Designing a minibinder for a Prevotella 4'-phosphopantetheinyl transferase

The surface that the binder covers is built from helices, strands and loops, and it mixes charged side chains with hydrophobic ones. It belongs to a 4'-phosphopantetheinyl transferase from Prevotella, possibly a single domain of the enzyme.

The target sequence: MGSSISYPAKDLMLGTLDIALGRDAEKQGEKELLRQMLGYDVSITHNEDGKPFIKGYNISVSHTKGIVAILLSKHLQVGIDIEYYSDRIKKIAKRFLRPDEIYNETPDLLTVWCAKEAVYKLYSEQHLTYQEMKVDVINKRLLNLKTNTWIEFTQSIYSDYILVTCWINK

The starting binder, 79 residues long: MTFEEFAAENPGLDALEILRLPFGFNPSSVLDPSIEVEDSPNRKVSGDAIREALDYLAAAEDDAEYERRFEAIRRAFSR

The two are predicted to dock like this:
Amino acid sequence: MGSSISYPAKDLMLGTLDIALGRDAEKQGEKELLRQMLGYDVSITHNEDGKPFIKGYNISVSHTKGIVAILLSKHLQVGIDIEYYSDRIKKIAKRFLRPDEIYNETPDLLTVWCAKEAVYKLYSEQHLTYQEMKVDVINKRLLNLKTNTWIEFTQSIYSDYILVTCWINK
Amino acid sequence: MTFEEFAAENPGLDALEILRLPFGFNPSSVLDPSIEVEDSPNRKVSGDAIREALDYLAAAEDDAEYERRFEAIRRAFSR
């Protein structure tokens, strides 16, 4: 039963916390992880699209089976996604892959999925669709086709999970 | 905005995107049916209904059946 707090770059704080299964455990874990990361209790609010907000920080939150992850920055916009390994991704790959994204194996498909989810959160005001994002798994970058700009992402591989983080100035 | 209003305004989106797109919806629930789906207050749809819809769509054998199943979901959520 553990937590991890790390600083992947200047002005970035990444936290993870092992949690029990279930909705209550996810919500309690989110609050507890934030308290550990900040050193005080803080209220999370959500806009109409469900985006989380806290006072004084840009925040991105993701849960998967048994773990919650939070990425915080005072100045950077942030996106995070963590996913449990499952071959079930293959059943839905057709729905999130672009025709020019040729990936077949579960680790690559999860990377594409996680990167699209993380970047969607990063640019939440753009309402990016799966077809508006093209992922280059080898080079760990995503092309935002709405703006024709590349976003680099960082991935961490665990035995049961993949974690993707991304951030930009402004 | 209701579920049907969101779907109607976004005819180019895949049904999967329409069912999961609010922030706060745990996307891992798409991949693992044991993960509980939160209620969607912005769409006024229960998490159980969303879970059922996702499983129903994922079981479709071809694109035609997928589209028929999504239309059925839209009708059910419009009540």
């Amino acid at each position: 039963m553990g937590s991890s707090i790390s600083y992947p770059a200047k002005d970035l704080m990444l936290g993870t916390l092992d949690i029990a299964l279930g909705r209550d455990a996810e919500k309690q874990g989110e609050k507890e992880l934030l308290r550990q990361m900040l050193g005080y209790d803080v209220s999370i609010t959500h806009n109409e699209d469900g985006k989380p907000f806290i006072k004084g920080y840009n925040i991105s939150v993701s849960h998967t089976k048994g773990i919650v992850a939070i990425l915080l920055s005072k100045h950077l916009q942030v996106g995070i996604d963590i996913e449990y390994y499952s071959d079930r991704i293959k059943k839905i790959a057709k729905r999130f892959l672009r025709p020019d994204e040729i990936y077949n194996e579960t680790p690559d498909l999860l990377t594409v999925w996680c990167a699209k989810e993380a970047v969607y959160k990063l640019y939440s005001e753009q309402h990016l669709t799966y077809q508006e994002m093209k992922v280059d798994v080898i080079n760990k970058r995503l092309l935002n086709l709405k703006t024709n700009t590349w976003i680099e992402f960082t991935q961490s591989i665990y035995s049961d999970y993949i974690l993707v983080t991304c951030w930009i100035n402004k | 905005m209701t579920f049907e209003e969101f779907a109607a305004e976004n005819p180019g989106l895949d049904a999967l995107e329409i069912l999961r797109l609010p922030f706060g919806f745990n996307p891992s629930s798409v991949l693992d049916p044991s993960i509980e789906v939160e209620d969607s207050p912005n769409r006024k749809v229960s998490g159980d209904a969303i879970r059922e819809a996702l499983d129903y769509l994922a079981a479709a054998e071809d694109d035609a059946e997928y589209e028929r199943r999504f239309e059925a979901i839209r009708r059910a959520f419009s009540r």

Every structure here is predicted, and every verdict on binding is computed from those structures rather than measured. Each candidate is made from, and compared with, the working design, meaning the best one so far. Substitutions always refer to the binder.

1. What does F23D do in the binder's second helix? The candidate comes out far behind in the prediction. Binder Phe23 lies against the target's Asp49, Lys51, Tyr120 and Lys121 and shares a backbone hydrogen bond with Asp49. With aspartate there, the binder cannot be placed reliably, perhaps because a small charged group is a poor stand-in for a broad ring.

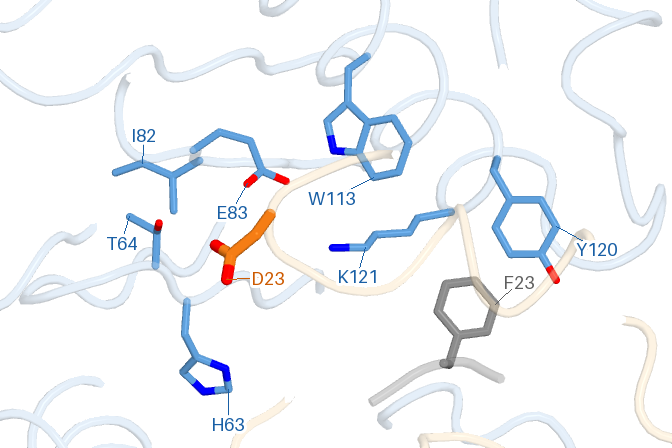
F23D is laid onto the earlier pose near target Trp113, Tyr120 and Lys121, with the old side chain gray, the new one orange and target residues blue. Only one of the repeated predictions is pictured each time, with dashes for its possible hydrogen bonds; the text goes by what most predictions agree on, which may be fewer bonds.

2. How does the loop substitution S34E fare? In the prediction it comes out ahead. Binder Ser34 only grazes target Lys65, whereas the longer, negative glutamate forms a salt bridge with it, a likely source of the gain. Elsewhere, binder Val30 meets target Trp113, and target Arg23 trades a hydrogen bond to the backbone of binder Val37 for a salt bridge with binder Glu38. S34E enters the working design.

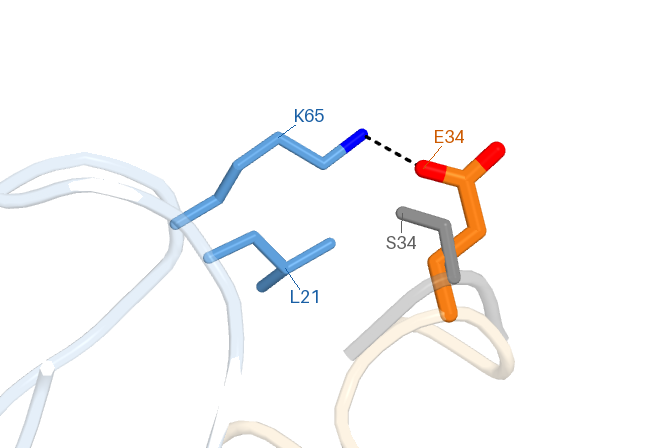
S34E is shown with target Leu21 and Lys65.

3. What follows from E17N in helix 2? The prediction puts it far behind, with no trustworthy placement on the target. Binder Glu17 rests on target Thr129 and Tyr130 and hydrogen-bonds to the Tyr130 backbone. Asparagine is shorter and uncharged, so it may be unable to keep that arrangement.

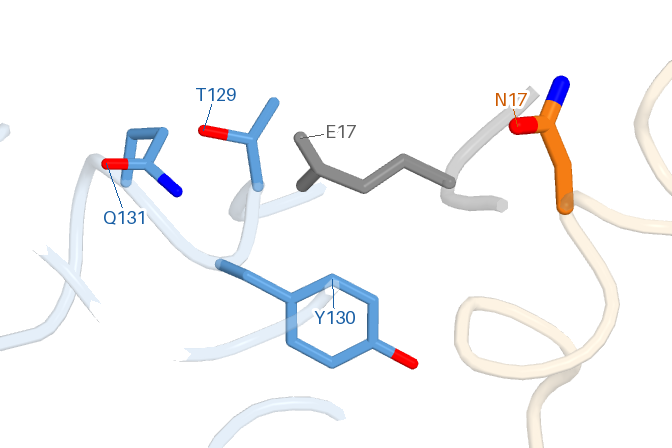
E17N is shown with target Thr129, Tyr130 and Gln131.

4. What is the effect of A58I in helix 4? This candidate comes out ahead in the prediction. Binder Ala58 has no lasting contact with the target, but isoleucine reaches target Ile92. The added hydrophobic packing seems to outweigh contacts lost between binder Leu16 and target Tyr130, and between binder Leu31 and target Glu83. The working design now carries S34E/A58I.

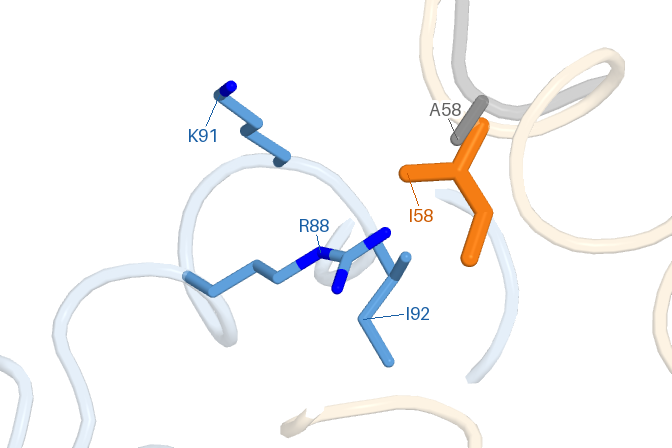
A58I is shown with target Arg88, Lys91 and Ile92.

5. Where does E36D/I58L/Y66F land? It comes out behind in the prediction. Binder Asp36 keeps the salt bridge to target Arg23, Leu58 still touches target Ile92, and Phe66 lies on target Arg95 as the tyrosine does. With the partners unchanged, the contacts neither explain the decline nor single out a substitution.

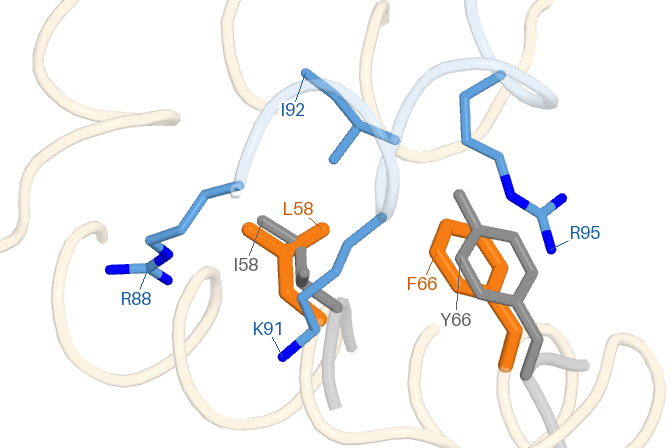
I58L and Y66F are shown with target Arg88, Lys91, Ile92 and Arg95.

6. And E34I/E36M/Y66F? The predicted result is far behind, and the model finds no dependable pose. Binder Glu34 by now only brushes target Leu21 and Lys65, Glu36 pairs with target Arg23, and Tyr66 leans on target Arg95. Making an acidic loop hydrophobic beside basic target residues is plausibly costly, though the substitutions cannot be separated.

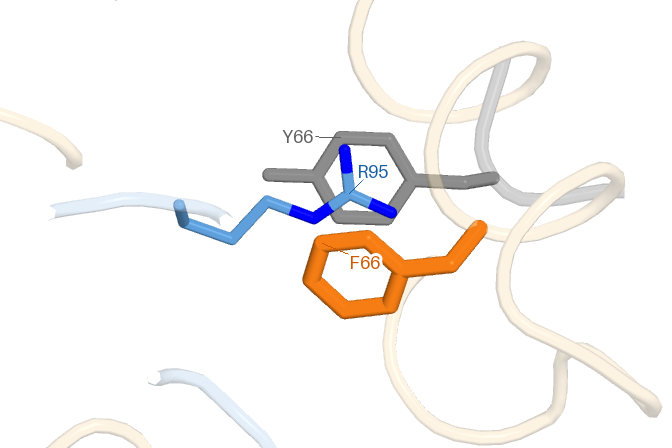
Y66F is laid onto the earlier pose beside target Arg95.

7. What happens with L13N/P27H/I58S? This combination comes out far behind in the prediction, its position on the target uncertain. Binder Leu13 normally touches target Thr129, Pro27 sits against target Trp113 and Glu117, and Ile58 meets target Ile92. Each nonpolar side chain becomes polar, so lost packing is a reasonable guess, without any one site taking the blame.

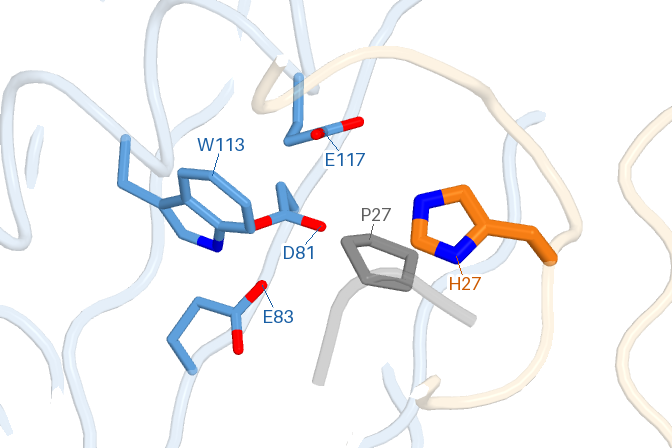
P27H is laid onto the earlier pose among target Asp81, Glu83, Trp113 and Glu117.

8. How does L16A/E17M/V30I compare? It falls far behind in the prediction and yields no credible complex. Alanine shortens binder Leu16, which covers target Ile92 and Arg95. Methionine lacks the carboxylate that binder Glu17 offers the backbone of target Tyr130, and isoleucine enlarges binder Val30 against target Ile92 and Trp113. Any of these could matter, though candidate 3 already suggests that position 17 is sensitive.

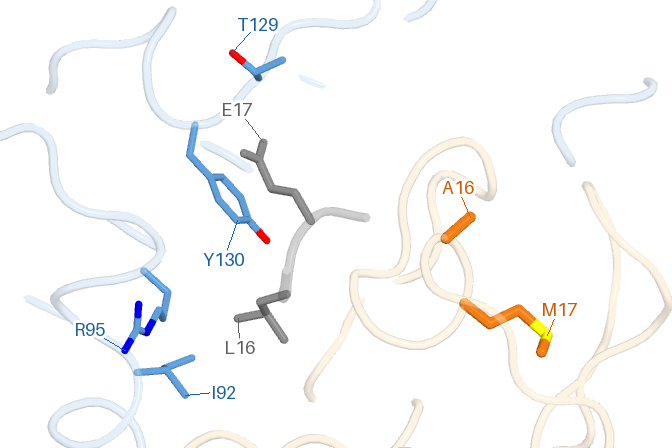
E17M and L16A are laid onto the earlier pose with target Ile92, Arg95, Thr129 and Tyr130.

9. What comes of L21R/P22Y/E34S? The candidate comes out far ahead in the prediction. Binder Arg21 keeps the leucine's packing against target Tyr120 and adds a salt bridge to target Glu117, as suits a long chain with a positive tip. Binder position 22 makes no persistent contact as either residue, and the restored Ser34 only skims target Lys65. The backbones of binder Val30 and Leu31 gain hydrogen bonds to target Arg88 and Ser86, respectively, and Leu31 regains target Glu83. Arg21 is the most obvious explanation, but it is not tested alone. The working design becomes L21R/P22Y/A58I relative to the start.

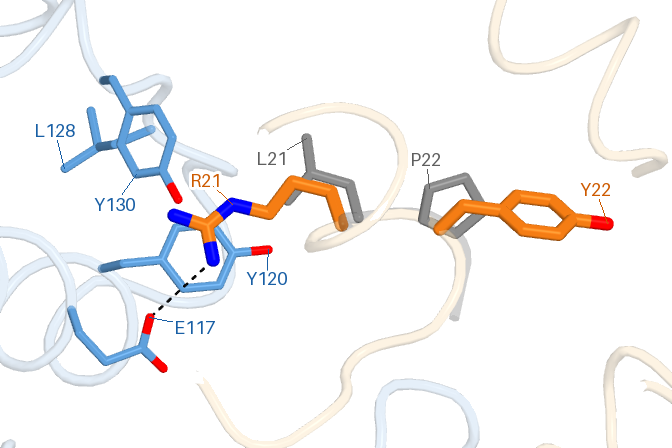
L21R and P22Y are shown with target Glu117, Tyr120, Leu128 and Tyr130.

10. What does the prediction make of R21F/S34D/I58A? It places the candidate far behind. Binder Phe21 keeps target Tyr120 but cannot pair with Glu117, and Ala58 no longer reaches target Ile92. Hydrogen bonds to target His63, Ser86 and Arg88 also disappear. New salt bridges, from binder Asp34 to target Lys65 and binder Asp32 to target Arg88, apparently do not compensate.

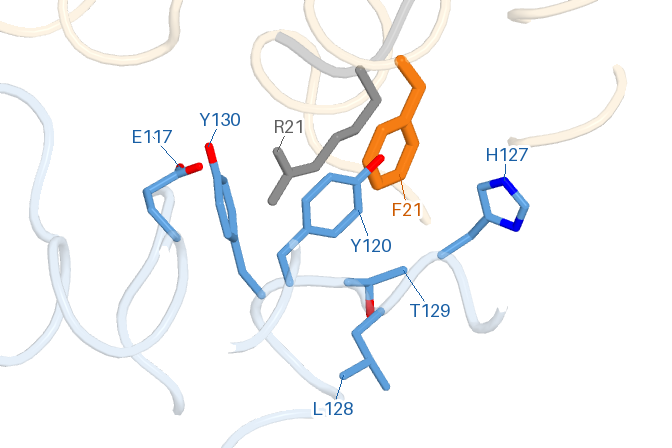
R21F is shown with target Glu117, Tyr120, Leu128 and Tyr130.

11. Does N42S change the standing? It comes out about level in the prediction, so the working design stays. Binder Asn42, in a loop, hardly reaches target Glu48, and serine has no regular partner, which suggests a peripheral position. Target Arg88 also loses its links to binder Val30 and Asp55 at no evident cost.

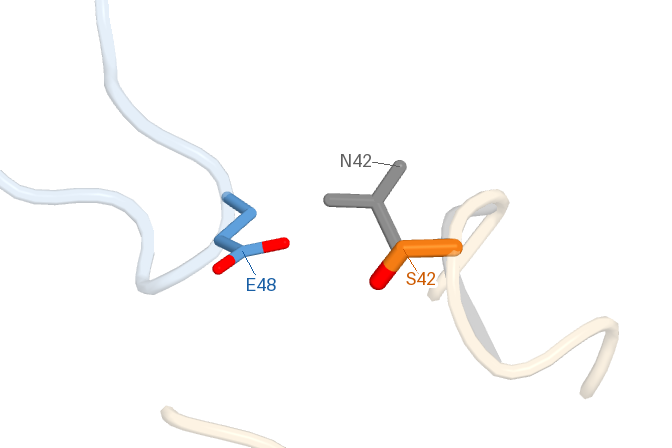
N42S is shown with target Glu48.

12. What about D39Q, in the same loop? The prediction again shows roughly a tie, and Asp39 is kept. Its salt bridge to target Arg23 vanishes with the neutral glutamine, which finds no stable contact. That pairing seems dispensable, perhaps because other acidic binder residues lie nearby.

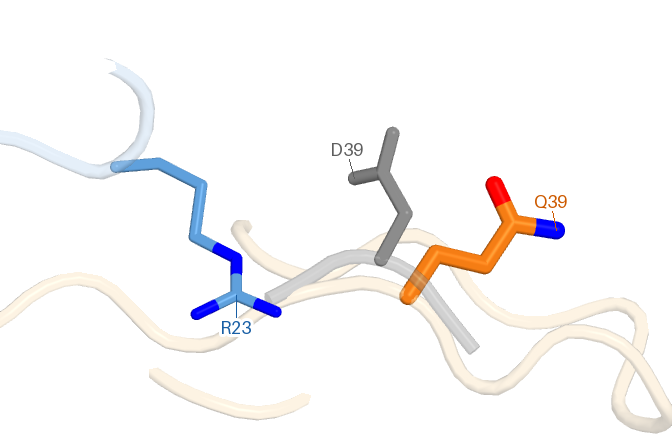
D39Q is shown with target Arg23.

13. How does R20S/D32E/Y66Q perform? Far behind is where it comes out in the prediction. Binder Ser20 gives up the arginine's salt bridge to target Glu117, and Glu32 touches target Lys65 without the aspartate's salt bridge. Binder Gln66 replaces ring packing on target Arg95 with hydrogen bonds to Arg95 and the Lys91 backbone. Binder Asn26 also loses its hydrogen bonds to target His63. The lost charge pairs may contribute, but their share is unknown.

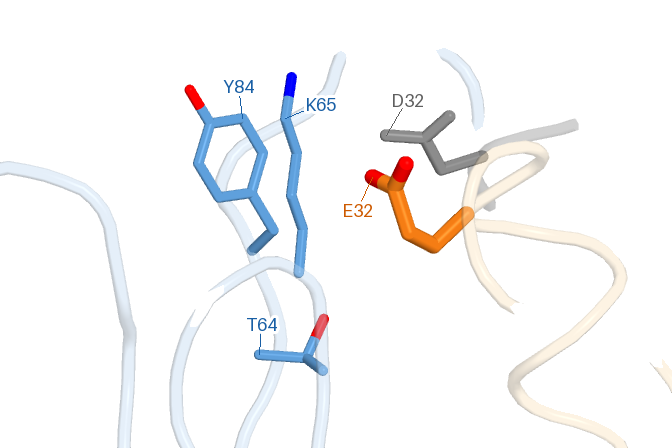
D32E is shown with target Thr64, Lys65 and Tyr84.

14. What does I58E do on its own? It comes out behind in the prediction. Binder Glu58 forms salt bridges with target Arg88 and Lys91 but gives up the packing on Ile92, while binder Asp55 loses its own bridge to Arg88. Together with candidate 4, this suggests that hydrophobic contact is worth more here than exposed charge pairs, which must compete with water.

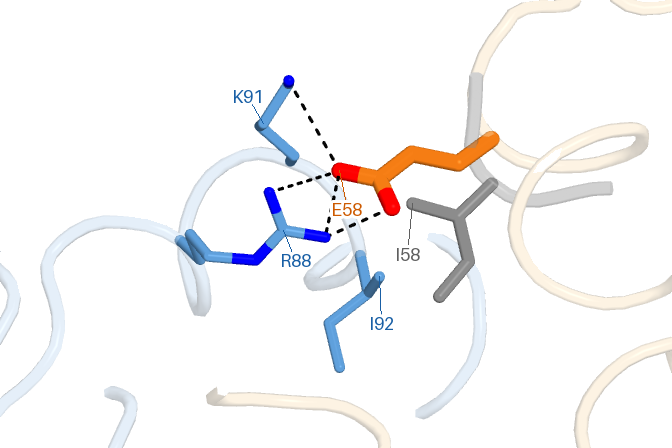
I58E is shown with target Arg88, Lys91 and Ile92.

15. Where does R21L/P27Y/S34W finish? The prediction leaves it far behind, and the binder shifts on the target. Binder Leu21 retains target Tyr120 but loses Glu117, and Trp34 rests on target Lys65. Binder Tyr27 leaves the proline's seat on target Trp113 and Glu117 and only grazes Lys121. Neighboring binder Asn26 and Ser28 lose hydrogen bonds to target His63 and Thr64, respectively. A large ring may not fit at position 27, though the other substitutions cloud that inference.

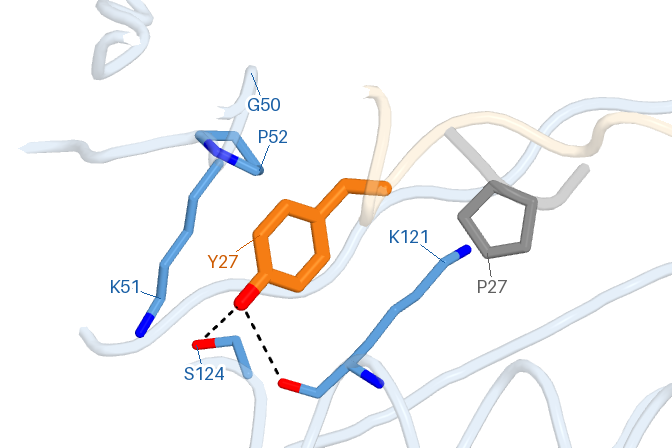
P27Y is shown with the old binder laid onto the new pose, near target Lys51, Lys121 and Ser124.

16. What difference does L13I make? Little: it comes out about even in the prediction and is not adopted. Either side chain in this binder loop touches target Thr129, so the exact branching seems unimportant. Target Arg23 switches partners from binder Asp39 to Glu38.

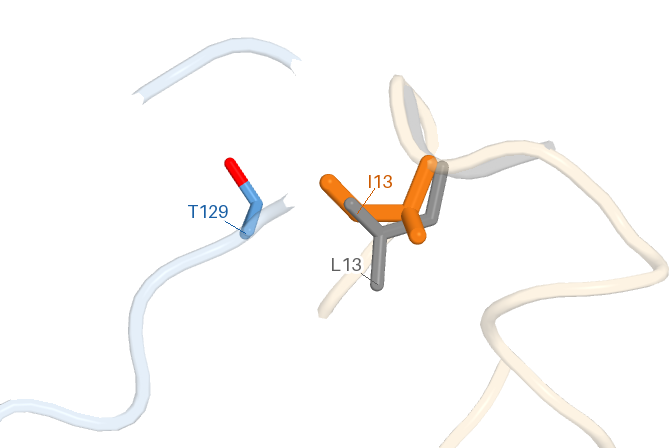
L13I is shown with target Thr129.

17. How does L31R/I35M/I58E turn out? This candidate comes out far behind in the prediction. Binder Arg31 keeps the leucine's contacts with target Glu83 and Ile89, adds a salt bridge to Glu83 and a hydrogen bond to the Tyr84 backbone, and reaches Ile92 and Leu110. Binder Met35 keeps target Thr64 but loses Lys65, and Glu58 again trades target Ile92 for Arg88 and Lys91. I58E alone costs less, so the other substitutions probably add to the loss, perhaps by putting a charge among hydrophobic side chains.

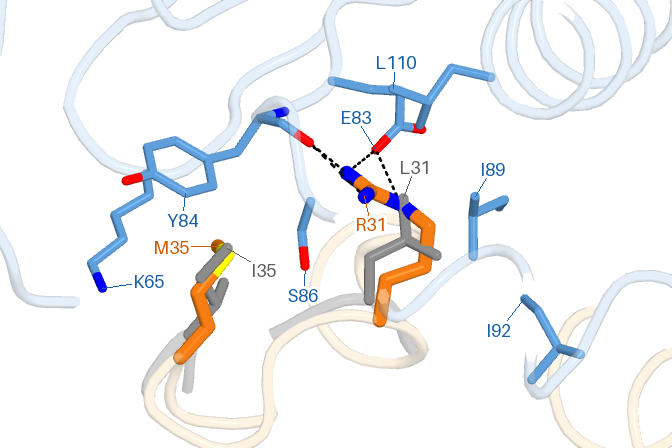
L31R and I35M are shown with target Lys65, Glu83, Ile89, Ile92 and Leu110.

18. What is the result of L31V in helix 3? The two designs come out about level in the prediction, and leucine stays. The shorter binder Val31 loses the packing on target Glu83 and Ile89 but keeps the backbone hydrogen bond to Ser86. The leucine's extra reach appears to add little.

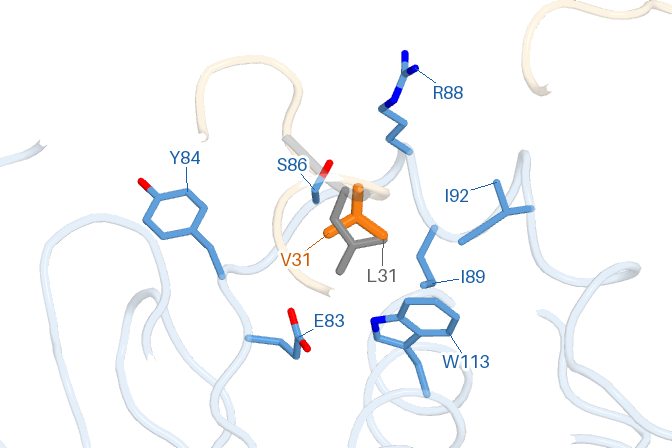
L31V is shown with target Glu83, Ser86, Ile89 and Ile92.

The best design overall is candidate 9, which differs from the start by L21R/P22Y/A58I. It comes out far ahead of the starting binder in the prediction, with a confidently modelled interface.

Its sequence: MTFEEFAAENPGLDALEILRRYFGFNPSSVLDPSIEVEDSPNRKVSGDAIREALDYLIAAEDDAEYERRFEAIRRAFSR

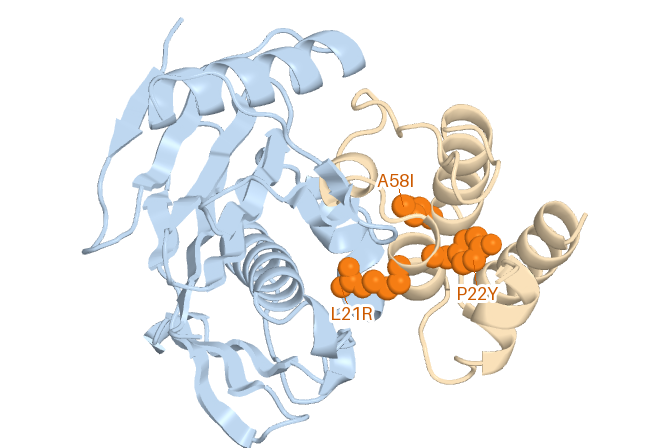
The final complex shows the target in pale blue, the binder in pale orange and the side chains that differ from the start as orange spheres.

The predictions favor a binder that combines hydrophobic packing with well-placed charges. Single substitutions give the clearest guidance: isoleucine at binder position 58 against target Ile92, glutamate at 17 beside target Thr129 and Tyr130, and phenylalanine over aspartate at 23, although that ring has no steady target contact in the final model. Combined substitutions suggest keeping arginines at binder positions 20 and 21 for target Glu117, compact Pro27 against target Trp113, and nonpolar Leu16 and Val30 over target Ile92.

Around this core, binder Asn26 and Ser28 hydrogen-bond to the target's His63 and Thr64 region, and acidic residues face target Lys65, Arg88, Lys94 and Arg95. An acid at binder position 34 helps early, but the best design does without it. Binder positions 13 and 31 accept a similar aliphatic residue, and 39 and 42 tolerate the neutral polar replacements tried. The predictions argue against trading hydrophobic packing for charge, against stripping the positive charges that face target Glu117, and against assuming that more contacts make a better design.